# Interface chemistry of a minibinder for calmodulin

The target was calmodulin from Skeletonema marinoi, possibly a single domain of it: MREMGLCLNSEENYDGAFEYLSKAADLDDLEAHYQLSIMYQKGNGVEKDEQMEAYHLEVAAIAGHPKARHNLGCIEGDNGRQQRAAKHLIISASLGDDLSLDELKIEYATGRGYVSKEDFAAALRAHQAAVASMKSPQRDEAACGPMWAWVRTGDSETLGQ

The starting design was a 63-residue minibinder: LFLNVKPMARMNDKERLQMAKDNLKKVPPERRKAVIEAAIPILKRFAPSEEDFKAHIKALESL

Computed backbone of the complex, before any changes:
């Protein structure tokens, strides 16, 4: 069910994609929850709904989905809760997410104080350890074609955000 | 946070540069160099070419 929903989403068949991904999410597929959050964020196949976006992101993030954790941080920041946003980025970066680490570096450089020196140093070490423990190549694993790339990355650009 | 990458994916190159300039103006001048250097990976990710990336960095540094 998840693979069909992801395929239909990439082809911009959003009504079909929503149905398949919803069924996969009902079976606790974490990637399906993440993809549904993107559909609610963009209004693809459903009306935009930040509460439903956040719900699906929370389900995926609690189970350790790094990109879902990153996107929760973005929602918190958009709603003015910068300290909460920073905590989500720290967790996502610590799980090995490169984009979250890059954003964390920028926020630390601003000196606004939402990221302590201690938390930043710990996130850097945890990110390095998480990346070092990964067994598969991240960028080139999609040798089978574009479908592989958008299934694994969760990047808003690759997933039709 | 300071540089929200989600909208950058939908922007053209000119819009991305303008957003980066606007955000950088909010940073105290003494921190701007460090912020630019920290932003390099994200700016490079969205640049259409190495030449456009280098031109954007120069534009930000001249702010």

The site was largely helical, with hydrophobic target residues such as L89, L99 and I106 among polar Q41 and acidic E53, D78, D102 and E103. The binder met it with its N-terminal loop, helix 1 and helix 3. All structures and binding changes were computational predictions, not laboratory measurements. Each round made replacements in the working design, the best binder up to that point.

## The N-terminal loop and its neighbouring helices

Round 1, L to R at position 3 with A to W at position 34, was predicted to be detrimental to binding. Binder L3 had rested against target I106, whereas arginine found no stable partner; position 34 only grazed target A109 either way. The binder shifted, and its R45 gained a salt bridge to target D102, but its loop lost target L89 and E107.

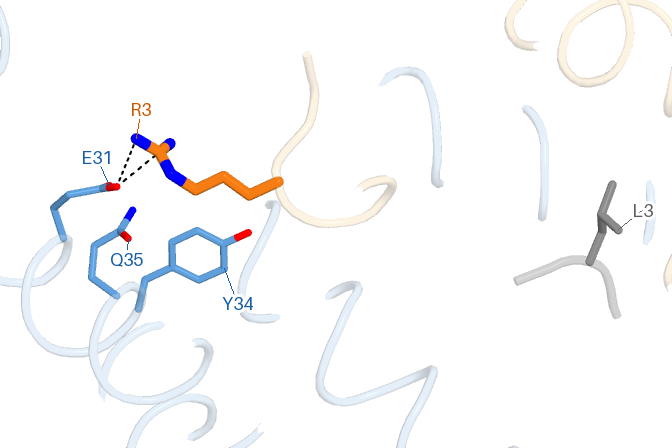
L to R at position 3 near target E31, Y34 and Q35, with the old binder overlaid on the new pose (old side chain gray, new orange, target blue). Each close-up shows one of several predicted models, with close polar atoms joined by dashes; the text follows the consensus of the predictions, so the two can differ.

In round 2, P to N at position 41 gave computed binding far inferior to the working design's. This helix 3 proline had lain against target D102, and the variant could not be placed reliably. Its compact ring may have suited that spot better than a polar amide.

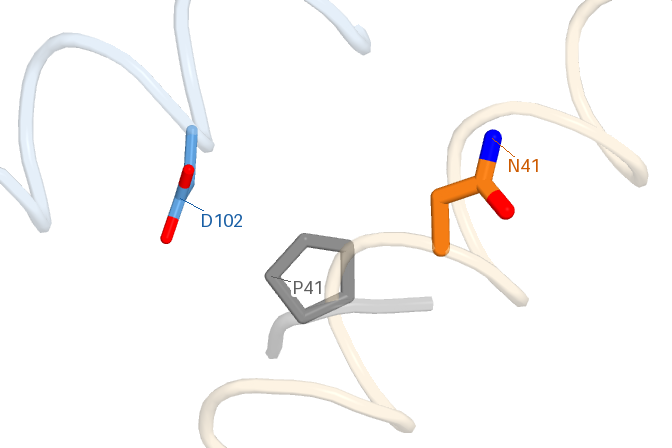
P to N at position 41 beside target D102, overlaid on the earlier pose.

For round 3, L to M at position 1, the prediction was a loss of affinity. Leucine had nestled among target A85, A86, L89 and E107. Methionine, although also hydrophobic, held no lasting contact, and the binder adopted a different pose.

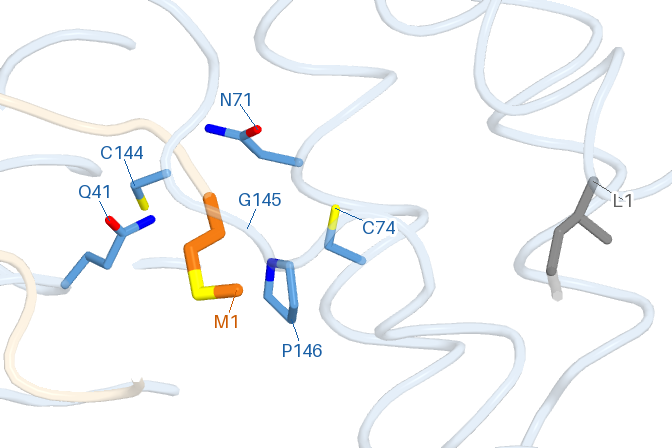
L to M at position 1 near target Q41, N71 and C74, with the old binder overlaid on the new pose.

The round 4 variant, L to V at position 1 with F to H at position 46, was expected to lose affinity. No dependable pose emerged. Valine may have been too short to reach target L89, but its effect was not isolated.

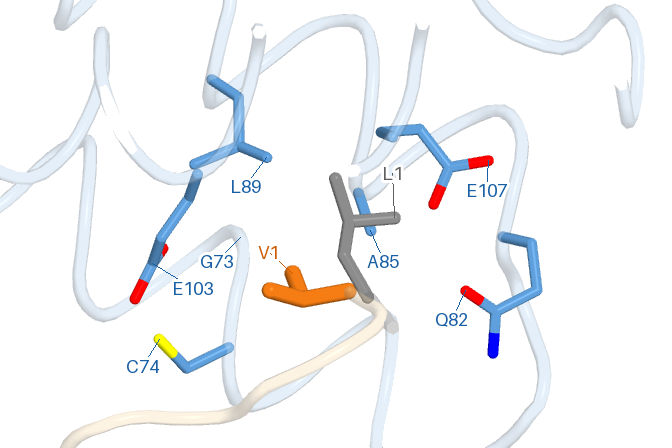
L to V at position 1 among target A85, L89 and E107.

Under V to P at position 5, in round 5, the modelled interface became weaker. This helix 1 valine had touched target L99 and E103 and made a backbone hydrogen bond to the latter. Proline, which lacks an amide hydrogen, only brushed target C74, and the shifted binder also lost the bond from its F2 to target E107.

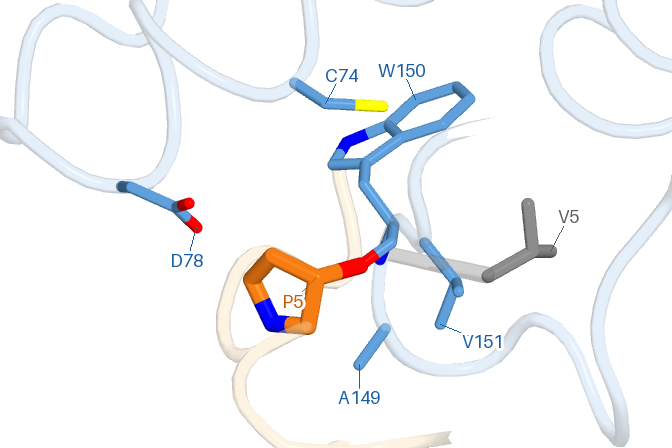
V to P at position 5 near target C74 and D78, with the old binder overlaid on the new pose.

Round 6, F to H at position 46 alone, was predicted to harm binding and left the pose uncertain. Binder F46, in helix 3, had no persistent target contact, so contacts did not explain the loss. This replacement could also have contributed in round 4.

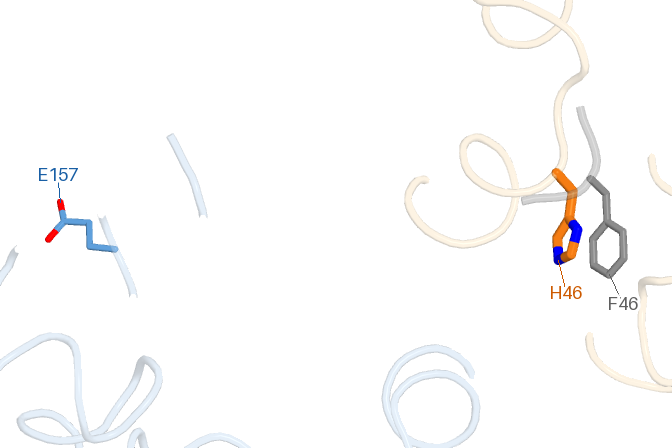
F to H at position 46, with target E157.

Round 7 combined F to E at position 2 with K to E at position 6, and computed binding was far poorer, with no reliable pose. Binder F2 had covered target I106 and T110, while binder K6 had formed a salt bridge with target E53. Lost hydrophobic cover and charge repulsion were both plausible causes.

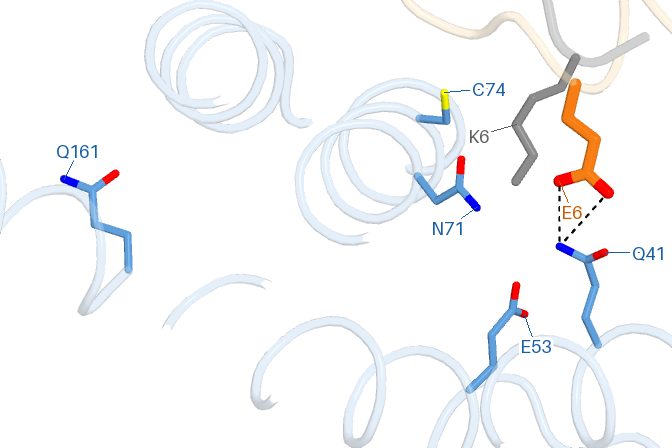
K to E at position 6 near target Q41, E53, N71 and C74.

## The surface around target I106

For round 8, V to G at position 35 with P to R at position 41, a large loss of affinity was predicted. The original residues had seated helix 3 on target A109, T110 and D102, and the variant's placement was unresolved. Glycine may have removed packing and loosened the helix, while arginine brought no evident rescue despite the nearby acid.

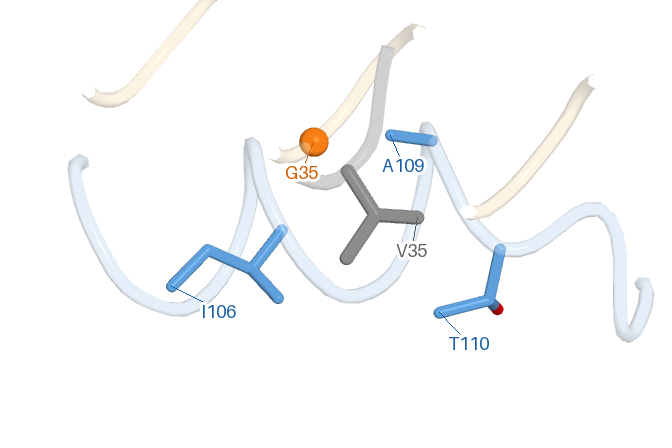
V to G at position 35 beside target I106, A109 and T110, overlaid on the earlier pose.

The round 9 variant, L to Q at position 3 with A to T at position 39, was expected to bind less tightly. Both original side chains had touched target I106, and no trustworthy pose remained. Polar groups probably suited this hydrophobic surface poorly.

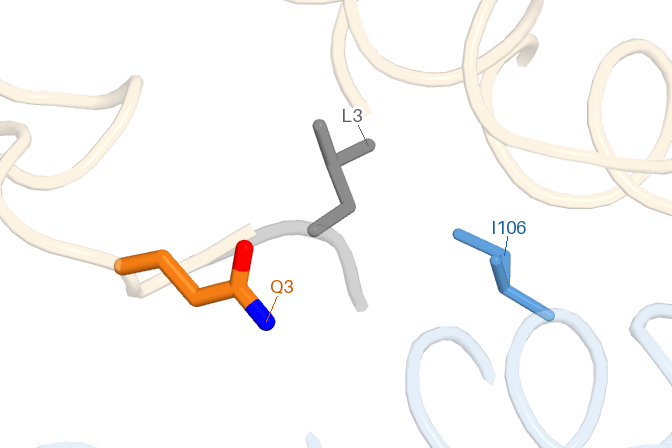
L to Q at position 3 beside target I106, overlaid on the earlier pose.

Under L to K at position 3 and A to V at position 38, in round 10, the modelled interface became much weaker and its geometry uncertain. Binder A38 had fitted against target K105 and I106. Valine may have crowded them, or lysine may have spoiled the loop's hydrophobic contact with that isoleucine.

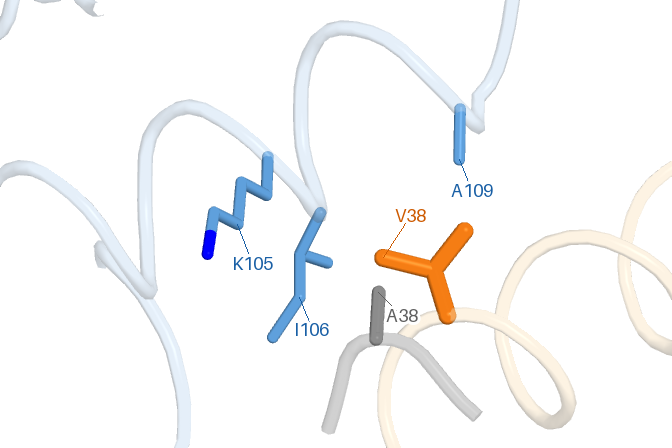
A to V at position 38 beside target K105, I106 and A109.

Round 11, F to Q at position 2, was predicted to be detrimental. Phenylalanine had lain across target I106 and T110, its backbone bonded to target E107. Glutamine made no lasting contact in a different pose, suggesting that the ring helped anchor the loop. The starting sequence remained the working design.

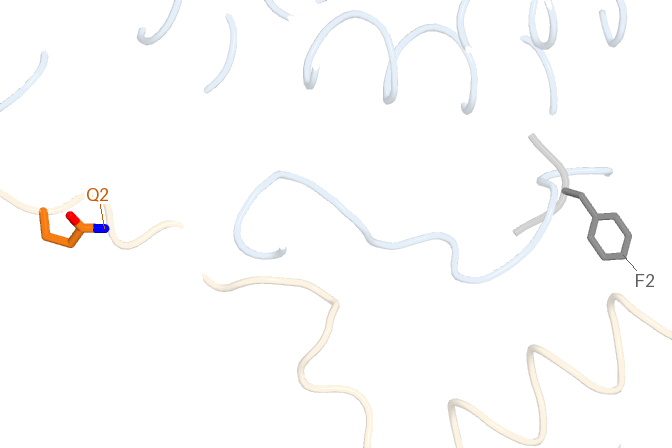
F to Q at position 2, with the old binder overlaid on the new pose and no target residue close enough to draw.

## Helix 1 and the adjoining loop

In round 12, K to Y at position 6 gave superior computed binding. Tyrosine exchanged lysine's salt bridge for hydrogen bonds to target Q41 and E53, and extended the packing from target Q41 and C74 to N71 and I75. A ring tipped with a hydroxyl apparently suited this partly polar pocket. Although binder N4 lost its hydrogen bond to target D78, the variant became the working design.

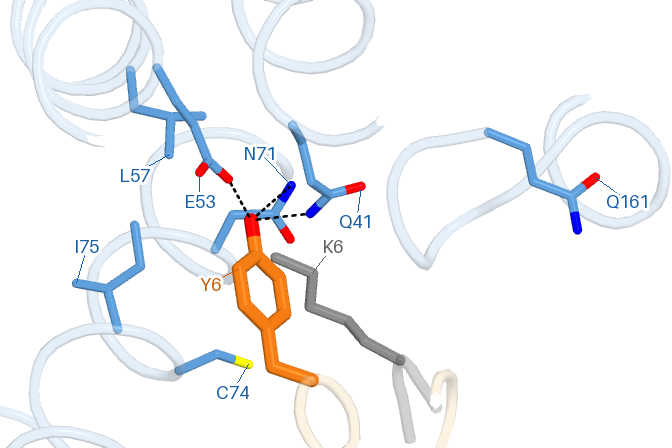
K to Y at position 6 among target Q41, E53, N71, C74 and I75.

Round 13 repeated V to P at position 5 in this background, and the prediction was a large loss of affinity. Proline again left target L99 and E103 for C74. The binder shifted, and its L3 gained contacts while its L1 and F2 lost some. Both proline results suggested that a constrained backbone here displaced the loop.

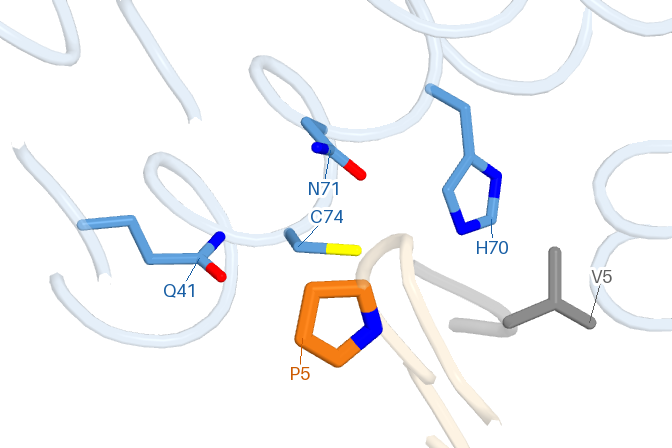
V to P at position 5 near target H70, N71 and C74, with the old binder overlaid on the new pose.

The round 14 variant, L to M at position 1 with P to R at position 7, was expected to gain affinity. Methionine kept target A85, L89 and a backbone hydrogen bond to Q82, while trading target E107 for C74. Arginine formed a salt bridge with target D78, which proline had scarcely reached. That pairing was an attractive explanation, given methionine's result in round 3, but neither replacement was isolated in this background. Both were carried forward.

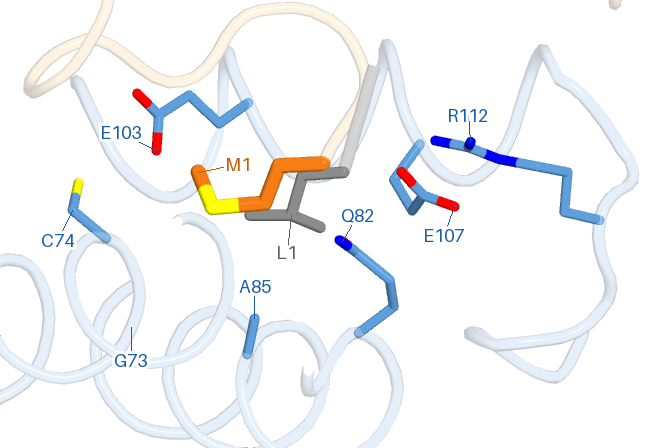
L to M at position 1 among target C74, Q82, A85 and E107.

## Contacts with target T110 and D102

Under V to I at position 27, in round 15, the modelled interface became neither appreciably stronger nor weaker. Either side chain at this loop position leaned on target T110, so the extra carbon apparently added little. Valine was retained.

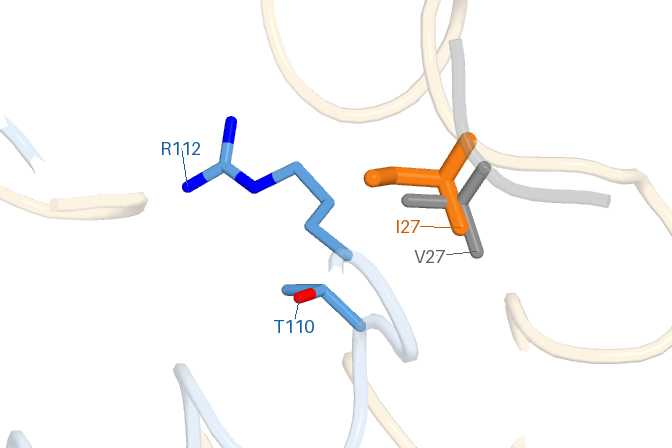
V to I at position 27 beside target T110 and R112.

Round 16, P to M at position 41, was predicted to impair binding. Methionine only skimmed target D102, against which proline had sat closely. Together with the asparagine and arginine variants, this suggested a preference for proline's shape or backbone geometry.

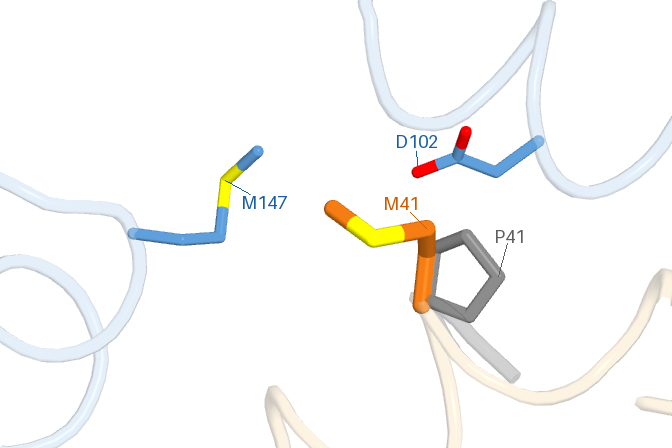
P to M at position 41 near target D102 and M147.

## Charged side chains on helices 1 and 3

Round 17 paired V to L at position 5 with Y to E at position 6, and computed binding was far inferior. Leucine added contact with target H70 and a backbone bond to E103, and binder N4 and R10 gained hydrogen bonds. Glutamate kept a hydrogen bond to target Q41 but lost those to E53 and N71, along with the I75 contact. An acid replacing the ring near target E53 may have outweighed the gains, although leucine was not tested separately.

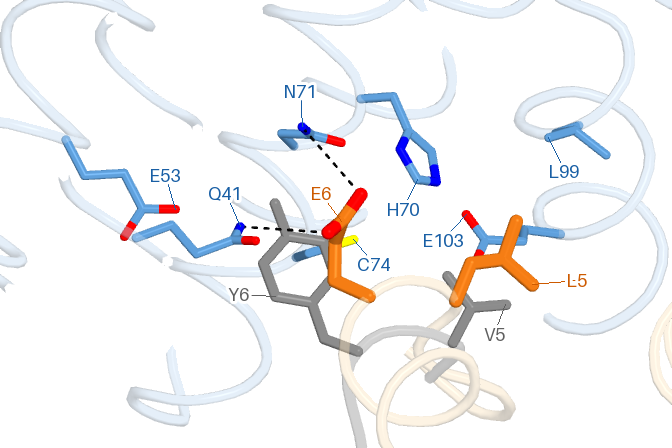
V to L at position 5 and Y to E at position 6 among target Q41, E53, H70, L99 and E103.

For round 18, R to L at position 7 with A to E at position 39, predicted affinity fell sharply. The salt bridge to target D78 disappeared, and glutamate put a charge against hydrophobic target I106. Either could have been responsible, despite a regained backbone bond from binder V5 to target E103.

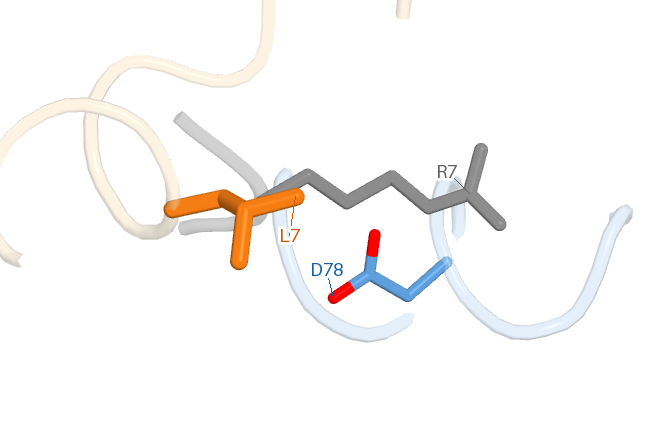
R to L at position 7, with target D78.

## The interface as a whole

The best design carried K to Y at position 6, L to M at position 1 and P to R at position 7, and was predicted to bind far better than the start, with a confidently modelled interface: MFLNVYRMARMNDKERLQMAKDNLKKVPPERRKAVIEAAIPILKRFAPSEEDFKAHIKALESL

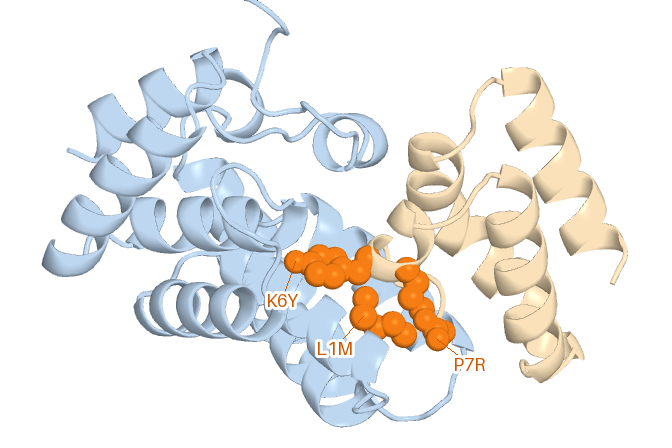
The final complex, with the target pale blue, the binder pale orange and side chains that differ from the start as orange spheres.

The predictions favored a hydrophobic N-terminal loop, with binder M1 against target A85 and L89 and binder F2 over target I106 and T110. On helix 1, they favored valine at position 5 against target L99, a hydrogen-bonding aromatic at position 6 beside target Q41 and E53, and, in company with methionine at position 1, arginine at position 7 opposite target D78. On helix 3, they favored keeping compact, nonpolar binder V35, A38, A39 and P41 along target D102 to T110, supported by the untested binder R31 and I42.

They disfavored proline at position 5, glutamine at position 2, histidine at position 46 and the replacements tried for binder P41. On the less direct evidence of paired replacements, they also argued against an acid at position 6 and against polar or charged side chains facing target I106.